# An antibody Fv against adenosylcobinamide kinase

Target, adenosylcobinamide kinase from Bacillaceae: METKSSIIFVTGGVRSGKSSLAERLAIKYAQDERAELHYIATAVITDAEMEERIIRHQQNREAQKVKWNSYEKPVDIGELAAVFTKKDVVLLDCLTVLVNNELFFQDKQQEGIEGKLKKDLVELSRSCRYLILVSNEVTYEPSLDPDVQKYCRILNRLHHFLVQHAHEAYLVENGIAQRKKGG

Starting Fv, heavy (HC) and light (LC) variable domains: VH: EVQLLESGGGVVQPGGSLRLSCAASGFLLSVDYMNWVRQAPGRGLEWVSAIDAVIGSTYYADSVKGRFTISRDNSKNTLYLQMNSLRAEDTAVYYCAKMHFIQIGSLEIWIMLYWGQGTLVTVSS VL: DIVMTQSPLSLPVTPGEPASISCRSSQSLLYSNGYNFLDWYLQKPGQSPQLLIYLASNRFSGVPDRFSGSGSGTDFTLKISRVEAEDVGVYYCMQSFRLPYTFGQGTRLEIK

A model of the two together, with the target as the first chain:
Amino acid sequence: METKSSIIFVTGGVRSGKSSLAERLAIKYAQDERAELHYIATAVITDAEMEERIIRHQQNREAQKVKWNSYEKPVDIGELAAVFTKKDVVLLDCLTVLVNNELFFQDKQQEGIEGKLKKDLVELSRSCRYLILVSNEVTYEPSLDPDVQKYCRILNRLHHFLVQHAHEAYLVENGIAQRKKGG
Amino acid sequence: EVQLLESGGGVVQPGGSLRLSCAASGFLLSVDYMNWVRQAPGRGLEWVSAIDAVIGSTYYADSVKGRFTISRDNSKNTLYLQMNSLRAEDTAVYYCAKMHFIQIGSLEIWIMLYWGQGTLVTVSS
Amino acid sequence: DIVMTQSPLSLPVTPGEPASISCRSSQSLLYSNGYNFLDWYLQKPGQSPQLLIYLASNRFSGVPDRFSGSGSGTDFTLKISRVEAEDVGVYYCMQSFRLPYTFGQGTRLEIK
């Protein structure tokens, strides 16, 4: 028996409300599936970041009731695929940071990371019912720095890949969400 | 631009029913957090009901619990308040209101920012 | 439920003079991060409420700087440094700390 897997892509600017939307979508889907919630942080979860999440949950009774299984995974996110079950909901926050980590984590190791990230994301998506991906909106800014150019090119290509493969896609700007795909 | 437009108010006898509508534009209601707030003539504001349209959770003030039902139709981008077993004390202007995420420092929080113009419900014999 | 109590309920003011409105909550609105979940609204005659101040002291975009909010815990104040004719209306405090959201009774500001 095959189980369906879905990618939900949530992007937006800094300070847009995209993390709140992504968290609420994850809660909804976990309730629908009666499933575990998993949160993959692509950076160290600091005390300040934990406090921010608690505050967001204070204003939302459903968010206060939910237990998250949290993972700090700056690189190699595909290794977490074995942790999940096919009905689980996985929230990854944030793709922008993940690309930066993979590109610069192992000093000057910049080859093949686009292909690696696509493979890892596909493996994760197949390991759970819903993979919800949070990323920053890519703004085009001229730069002469080759590392910045490469980062932006990889991130843009990855965003195009995800929009093509996502079942739902949202853009969140200034607290206003727009559906770009799905529904 | 966010806009909210209530409709469906009117005069009804005690024990009667009405359904209020709130037509939303400029945002996607299906992924939002919406409220109904009422104001009796010459009186202050009273929160009535809320829905987290993503999760589907609904909340009610004790004064309306069991009589009022908040819902939405995502295809019409419209919020509803079904009001049953109406009483004289339910006479009020009813507003729909949208919560909004706003940033202060590193914190994102909910504020009740956008309000419709209101629709009057009068419950009288 | 958190009870919100405003004073005064009626506030006649001479144009150009300051005004002050008090709001007290039956429970602390101060969250562990130091923010107070208390908002101020103005309802002008014939209009729906509009946000003035959020989290006790932050002016919403476009609100004139003659409006300021202060206070913490259970006691809050909205101040208008110099009242103008356009400030006429009813002022409400509201707690967004927990459901049900609750409002003060309102303070009617009038020009005398």

Binder residues are labelled HC or LC, and unlabelled residues belong to the target. Numbering is sequential along each chain.

The site centres on a helix bearing Leu21, Arg24, Leu25, Ile27 and Lys28. Around it lie the Arg15–Gly17 loop, the Arg56–Asn60 loop, and strands carrying Tyr170 and Arg179. All structures and binding effects here are inferred by computation, not observed. Each round modifies the incumbent, the best design so far.

## CDR-H3, CDR-H2 and the surroundings of Arg24

Round 1. Following HC p.Ser106His, HC p.Trp110His and LC p.Leu99Val, the Fv is predicted to bind far less tightly than the starting design. HC Trp110 in CDR-H3 originally rests against Arg24 and makes a backbone hydrogen bond with Gln59, while the other positions contribute little contact. The variant cannot be placed reliably, so losing the large indole ring is only a possible cause.

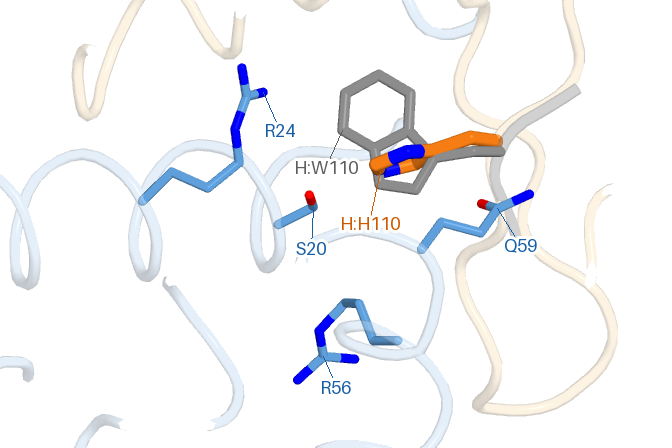
HC p.Trp110His near target Arg24 and Gln59, with the old side chain gray, the new one orange and target residues blue. In every panel, a dashed line is a polar contact in that particular model; the text counts only contacts that most of the models share.

Round 2. For the variant with HC p.Ile55Arg, p.Phe101Leu, p.Ser106Asp and p.Glu108Thr, predicted binding strength shrinks. In the incumbent, HC Ile55 in CDR-H2 lies against Arg24, Ile27 and Glu62, and HC Phe101 in CDR-H3 covers Gly17, Ser20 and Gly175. Arginine beside Arg24 could be repelled, but the new contacts are uncertain.

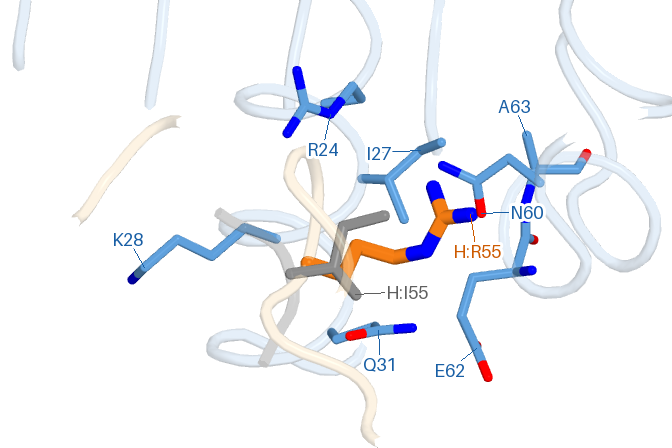
HC p.Ile55Arg, laid onto the earlier pose, near target Arg24, Ile27 and Glu62.

Round 3. The computed binding verdict on HC p.Phe27Leu, HC p.Phe101Met and LC p.Ser32Gly: greatly worsened. The changes remove the ring over Gly17, a ring grazing Ile176, and the serine that hydrogen-bonds to Glu51. Flexible methionine may cover the glycine surface less well than a flat ring, though no dependable pose confirms this.

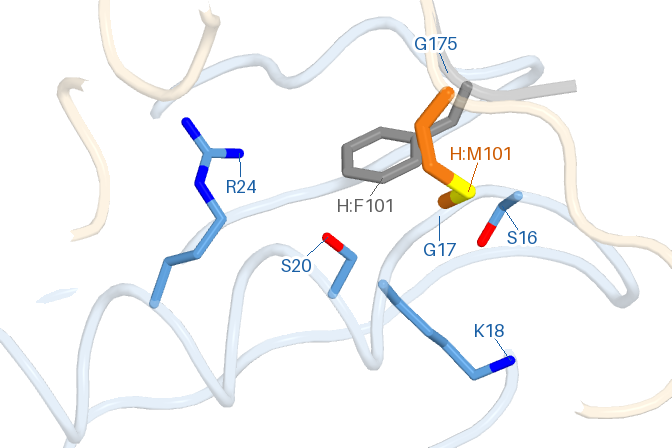
HC p.Phe101Met, laid onto the earlier pose, near target Gly17, Ser20 and Gly175.

Round 4. As a variant of the incumbent, HC p.Asp52Gln with p.Tyr59His is a far weaker predicted binder. In CDR-H2, HC Asp52 forms a salt bridge with Arg24 and a hydrogen bond with Asn60, while HC Tyr59 leans on Arg61. The variant's placement is unresolved, but neutral glutamine cannot keep the salt bridge, which plausibly contributes.

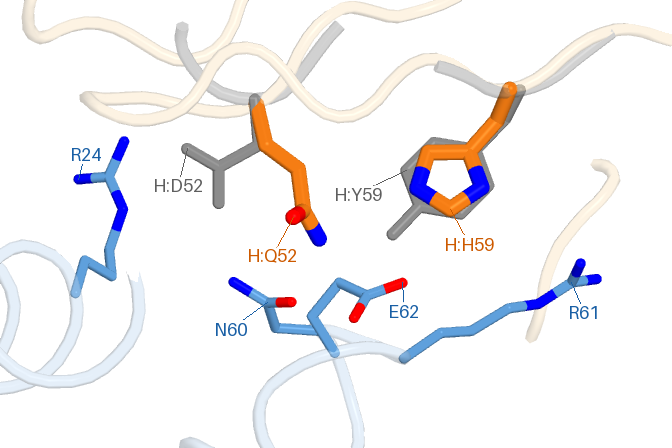
HC p.Asp52Gln and p.Tyr59His, laid onto the earlier pose, near target Arg24, Asn60 and Arg61.

## CDR-H1 at the strands, CDR-H3 at the glycines

Round 5. Taken as a whole, the variant with HC p.Leu28Met, HC p.Val31Leu, HC p.Ile109Arg and LC p.Phe97Val is expected to bind less tightly than the incumbent. HC Leu28 sits against Tyr170 and Arg179, and HC Val31 against Leu21 and Tyr170; the other positions only skim Gln59 and Gln58. Both CDR-H1 replacements remain hydrophobic, so shape may matter, but no trustworthy pose emerges.

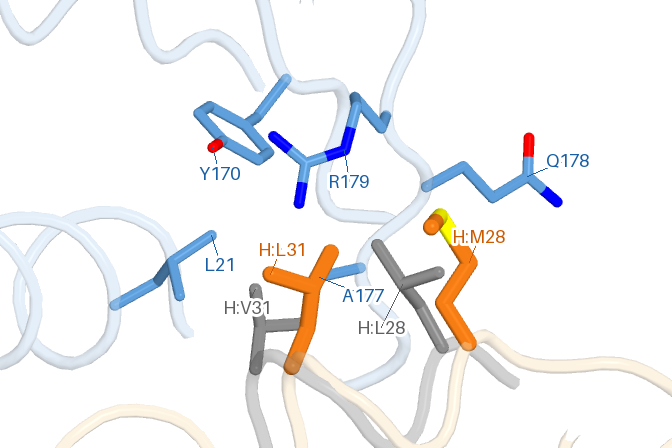
HC p.Val31Leu and p.Leu28Met near target Leu21, Tyr170 and Arg179.

Round 6. Following HC p.Gly26Ser, p.Phe101Gly and p.Leu107Gln, the Fv is predicted to bind far less tightly, and the starting design remains the incumbent. Of the original residues, only HC Phe101 makes substantial contact. Removing its side chain probably uncovers Gly17 and Gly175 and loosens CDR-H3, although the resulting geometry is uncertain.

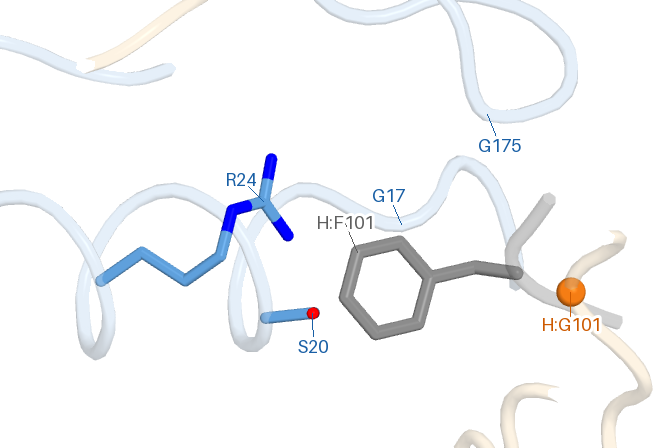
HC p.Phe101Gly near target Gly17, Ser20 and Gly175.

Round 7. With HC p.Ser30Glu and LC p.Phe97Leu, predicted binding strength grows, and this variant becomes the incumbent. HC Ser30 hardly reaches Arg179, whereas the longer, negatively charged glutamate forms a salt bridge with it. LC position 97 brushes Gln58 before and after. Elsewhere, HC Tyr33 gains packing and a hydrogen bond with Arg24, while HC Trp110 leaves Arg24 and HC Phe101 leaves Ser20. The salt bridge is a plausible contributor, but neither change is tested alone.

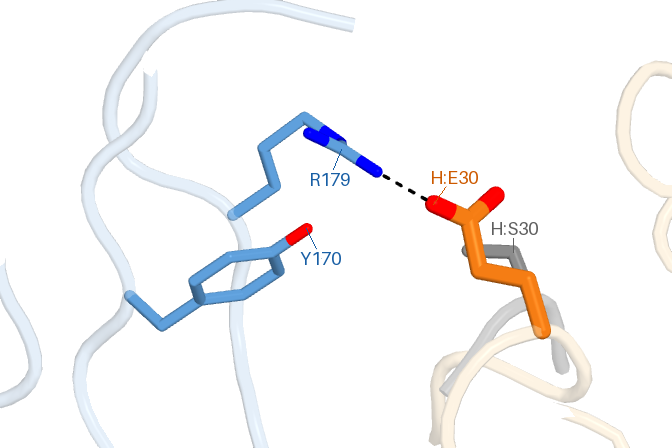
HC p.Ser30Glu near target Tyr170 and Arg179.

Round 8. The computed binding verdict on HC p.Val54Leu, p.Met99Leu, p.Phe101Trp and p.Glu108Asp: improved. All four are carried forward. HC Phe101 by now covers Ser16 and Gly17, and tryptophan extends that footprint to Arg15 and Gly175. A broad ring may suit the backbone that glycines leave exposed. HC Leu54 keeps valine's contacts with Arg24, Leu25 and Lys28, and HC position 99 still grazes Gln59.

The shorter HC Asp108 gives up glutamate's salt bridge to Arg56. HC Trp110 gains contact with His57, HC Leu28 leaves Arg179, and HC Asp32 loses its backbone hydrogen bond with Arg24. The net gain belongs to the whole set.

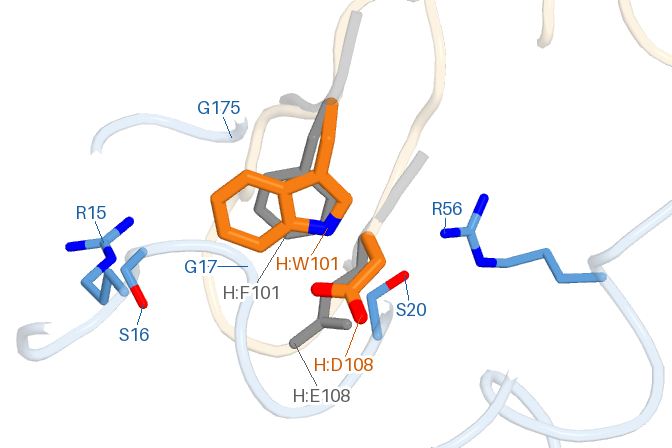
HC p.Phe101Trp and p.Glu108Asp near target Arg15, Gly17, Arg56 and Gly175.

## The light-chain edge and the CDR-H3 flanks

Round 9. As a variant of the incumbent, LC p.Tyr31Asp with p.Asn36Ser and p.Arg98Gln is a stronger predicted binder and takes its place. LC Tyr31's packing against target Ile55 disappears, as does LC Arg98's faint contact with Gln58 and Arg61. None of the new residues touches the target steadily. HC Ser106 also loses a hydrogen bond to Glu52, and HC Trp110 leaves His57. The contacts do not explain the gain; a more negative Fv might suit this arginine-rich site.

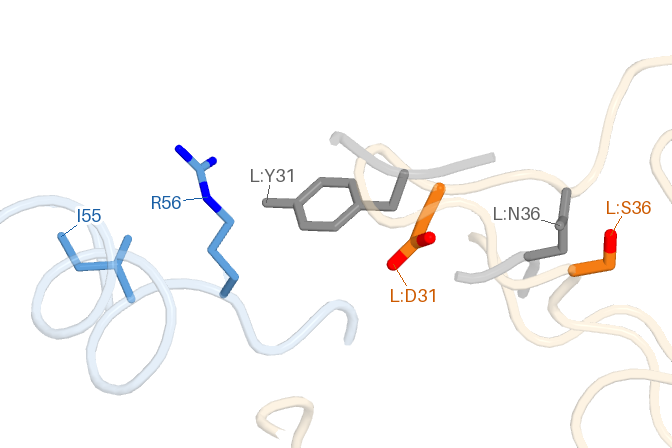
LC p.Tyr31Asp and p.Asn36Ser, shown with target Ile55 and Arg56.

Round 10. Taken together, HC p.His100Ile, HC p.Gly105Tyr, HC p.Leu107Val and LC p.Phe37Leu are expected to weaken binding greatly. The original HC residues merely brush Asn174–Ile176, Arg15 and Arg56 respectively, and LC Phe37 has no stable contact. With no reliable pose for the variant, contacts cannot account for the drop. A disturbed CDR-H3 conformation is one possibility.

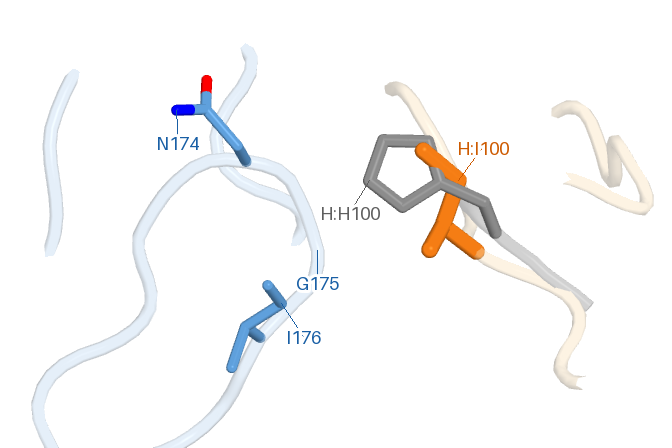
HC p.His100Ile near target Asn174, Gly175 and Ile176.

## CDR-H2 along the helix

Round 11. Following HC p.Leu54Gln, HC p.His100Tyr and LC p.Asn33Tyr, the Fv is predicted to bind far less tightly. HC Leu54 lies against Arg24, Leu25 and Lys28, while the other positions make little or no contact. Polar glutamine may be a poor match for Leu25 and the hydrocarbon stems of its charged neighbours, though the variant's own contacts are unresolved.

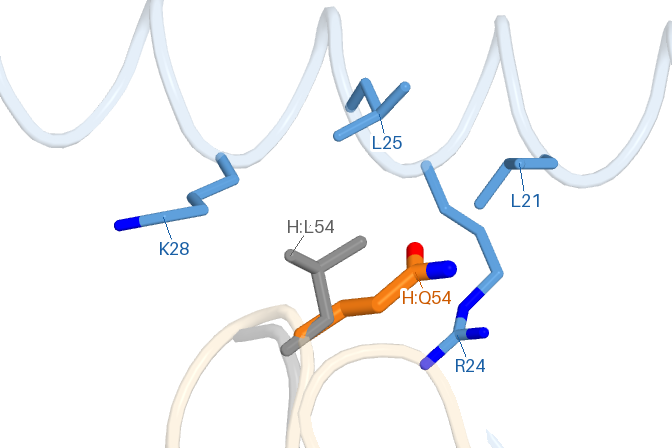
HC p.Leu54Gln, laid onto the earlier pose, near target Arg24, Leu25 and Lys28.

Round 12. For HC p.Asp52Glu, HC p.Trp101Tyr and LC p.Leu30Val, predicted binding strength shrinks. HC Glu52 keeps the charge but lies against Asn60 and Glu62 instead of pairing with Arg24, suggesting that length matters. HC Tyr101 trades Arg15 for Ser20, and LC position 30 still makes no steady contact. Hydrogen bonds from HC Tyr33 to Arg24 and HC Gln103 to Arg15 also vanish, along with HC Ile55's packing against Ile27.

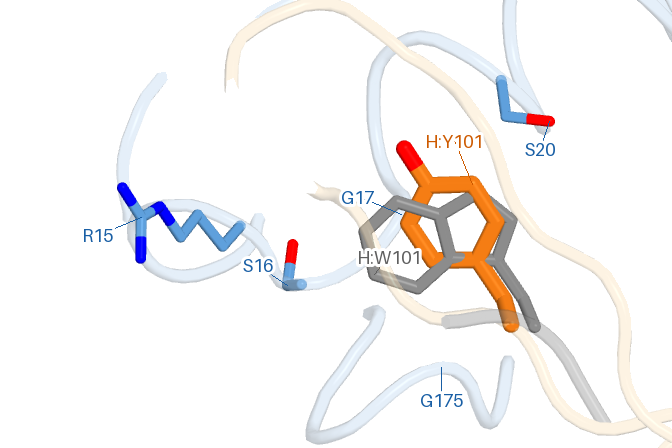
HC p.Trp101Tyr near target Arg15, Gly17, Ser20 and Gly175.

Round 13. The computed binding verdict on HC p.Leu54Ile and p.Ser106Leu: greatly worsened. The first change reshapes the side chain against Arg24, Leu25 and Lys28; the second puts a hydrophobe where serine grazes target Glu52. No convincing pose separates their effects. Isoleucine's branching near the backbone is an incomplete explanation, since similarly branched valine makes those helix contacts in an earlier incumbent.

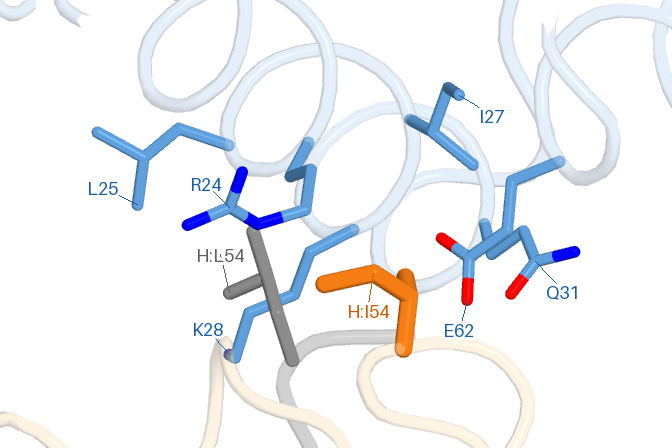
HC p.Leu54Ile near target Arg24, Leu25 and Lys28.

## The strands, the Gln59 loop and the helix face

Round 14. As a variant of the incumbent, the combination of HC p.Leu28Trp, HC p.Tyr59Leu, HC p.Ser106Asn and LC p.Leu97Ser is a far weaker predicted binder. HC Leu28 rests on Tyr170, while the others make only glancing contact. Tryptophan may be too bulky beside the strand, but the complex is too uncertain to tell.

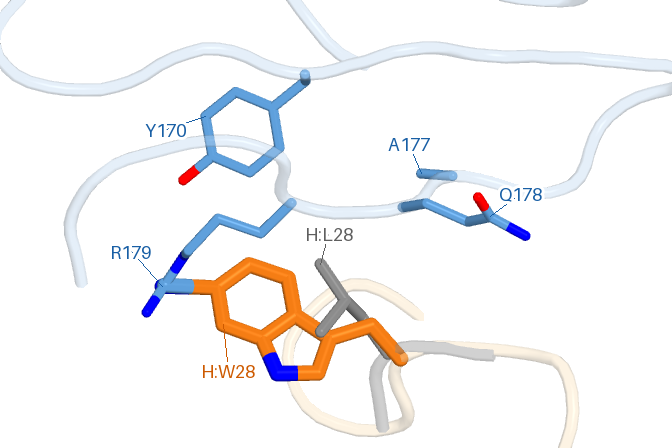
HC p.Leu28Trp near target Tyr170, Ala177 and Arg179.

Round 15. Taken together, HC p.Trp110His, LC p.Phe37Leu and LC p.Leu97Thr are expected to weaken binding greatly. HC Trp110 holds Gln59 through a backbone hydrogen bond, which histidine could in principle keep, and the LC positions scarcely engage the target. The variant has no clear placement. Perhaps the larger residues support the binder's own loops.

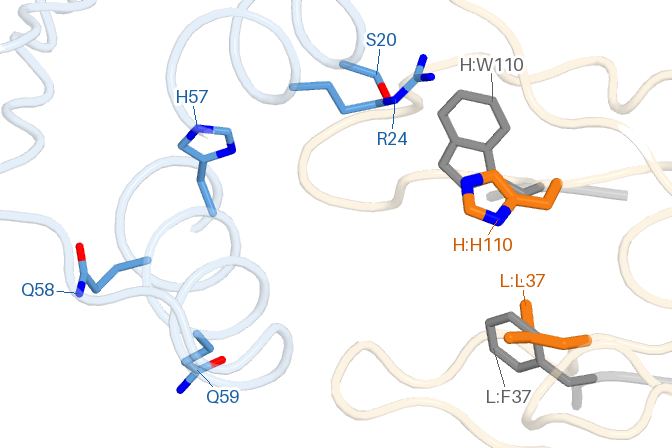
HC p.Trp110His and LC p.Phe37Leu, shown with target His57, Gln58 and Gln59.

Round 16. Following HC p.Leu54Trp and p.Ile55Thr, the Fv is predicted to bind far less tightly. HC Trp54 keeps leucine's contacts, reaches Tyr29 and hydrogen-bonds to the Arg24 backbone, while HC Leu28 gains a backbone hydrogen bond with Ala177. HC Thr55 retains Lys28 but loses Ile27. Lost hydrophobic packing or strain around the large ring may outweigh the added contacts.

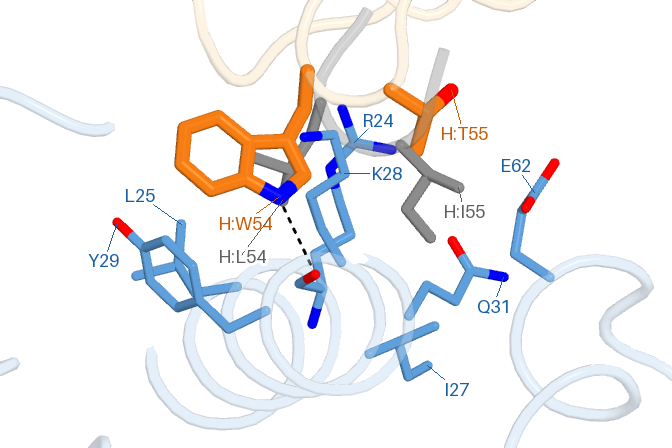
HC p.Leu54Trp and p.Ile55Thr near target Arg24, Ile27, Lys28 and Tyr29.

## The whole interface

The best design is the round 9 variant, which also carries the changes of rounds 7 and 8. It is predicted to bind far better than the start, with moderate confidence in its modelled interface.

Final Fv: VH: EVQLLESGGGVVQPGGSLRLSCAASGFLLEVDYMNWVRQAPGRGLEWVSAIDALIGSTYYADSVKGRFTISRDNSKNTLYLQMNSLRAEDTAVYYCAKLHWIQIGSLDIWIMLYWGQGTLVTVSS VL: DIVMTQSPLSLPVTPGEPASISCRSSQSLLDSNGYSFLDWYLQKPGQSPQLLIYLASNRFSGVPDRFSGSGSGTDFTLKISRVEAEDVGVYYCMQSLQLPYTFGQGTRLEIK

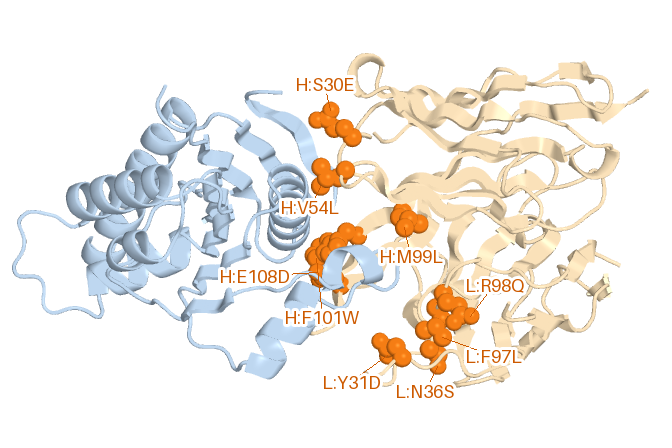
The final complex, with the target pale blue, the binder pale orange and side chains that differ from the start as orange spheres.

The predictions favor a heavy-chain interface organised around Arg24, with a short acid at HC Asp52, a hydrogen-bonding ring at HC Tyr33 and a backbone hydrogen bond at HC Val31. Aliphatic side chains at HC Val31, HC Leu54 and HC Ile55 cover the helix. On the strands, HC Leu28 meets Tyr170 and the longer acid HC Glu30 reaches Arg179. A broad aromatic at HC Trp101 spans Arg15–Gly17 and Gly175, while HC Gln103 and HC Trp110 make backbone hydrogen bonds with Arg15 and Gln59 respectively.

The predictions disfavor variants that neutralise or lengthen HC Asp52, shrink the rings at HC 101 or 110, put polar residues at HC 54 or 55, or put tryptophan at HC 28 or 54. Lightly contacting CDR-H3 positions also deserve caution. Because every round combines changes, each single-position preference remains an inference.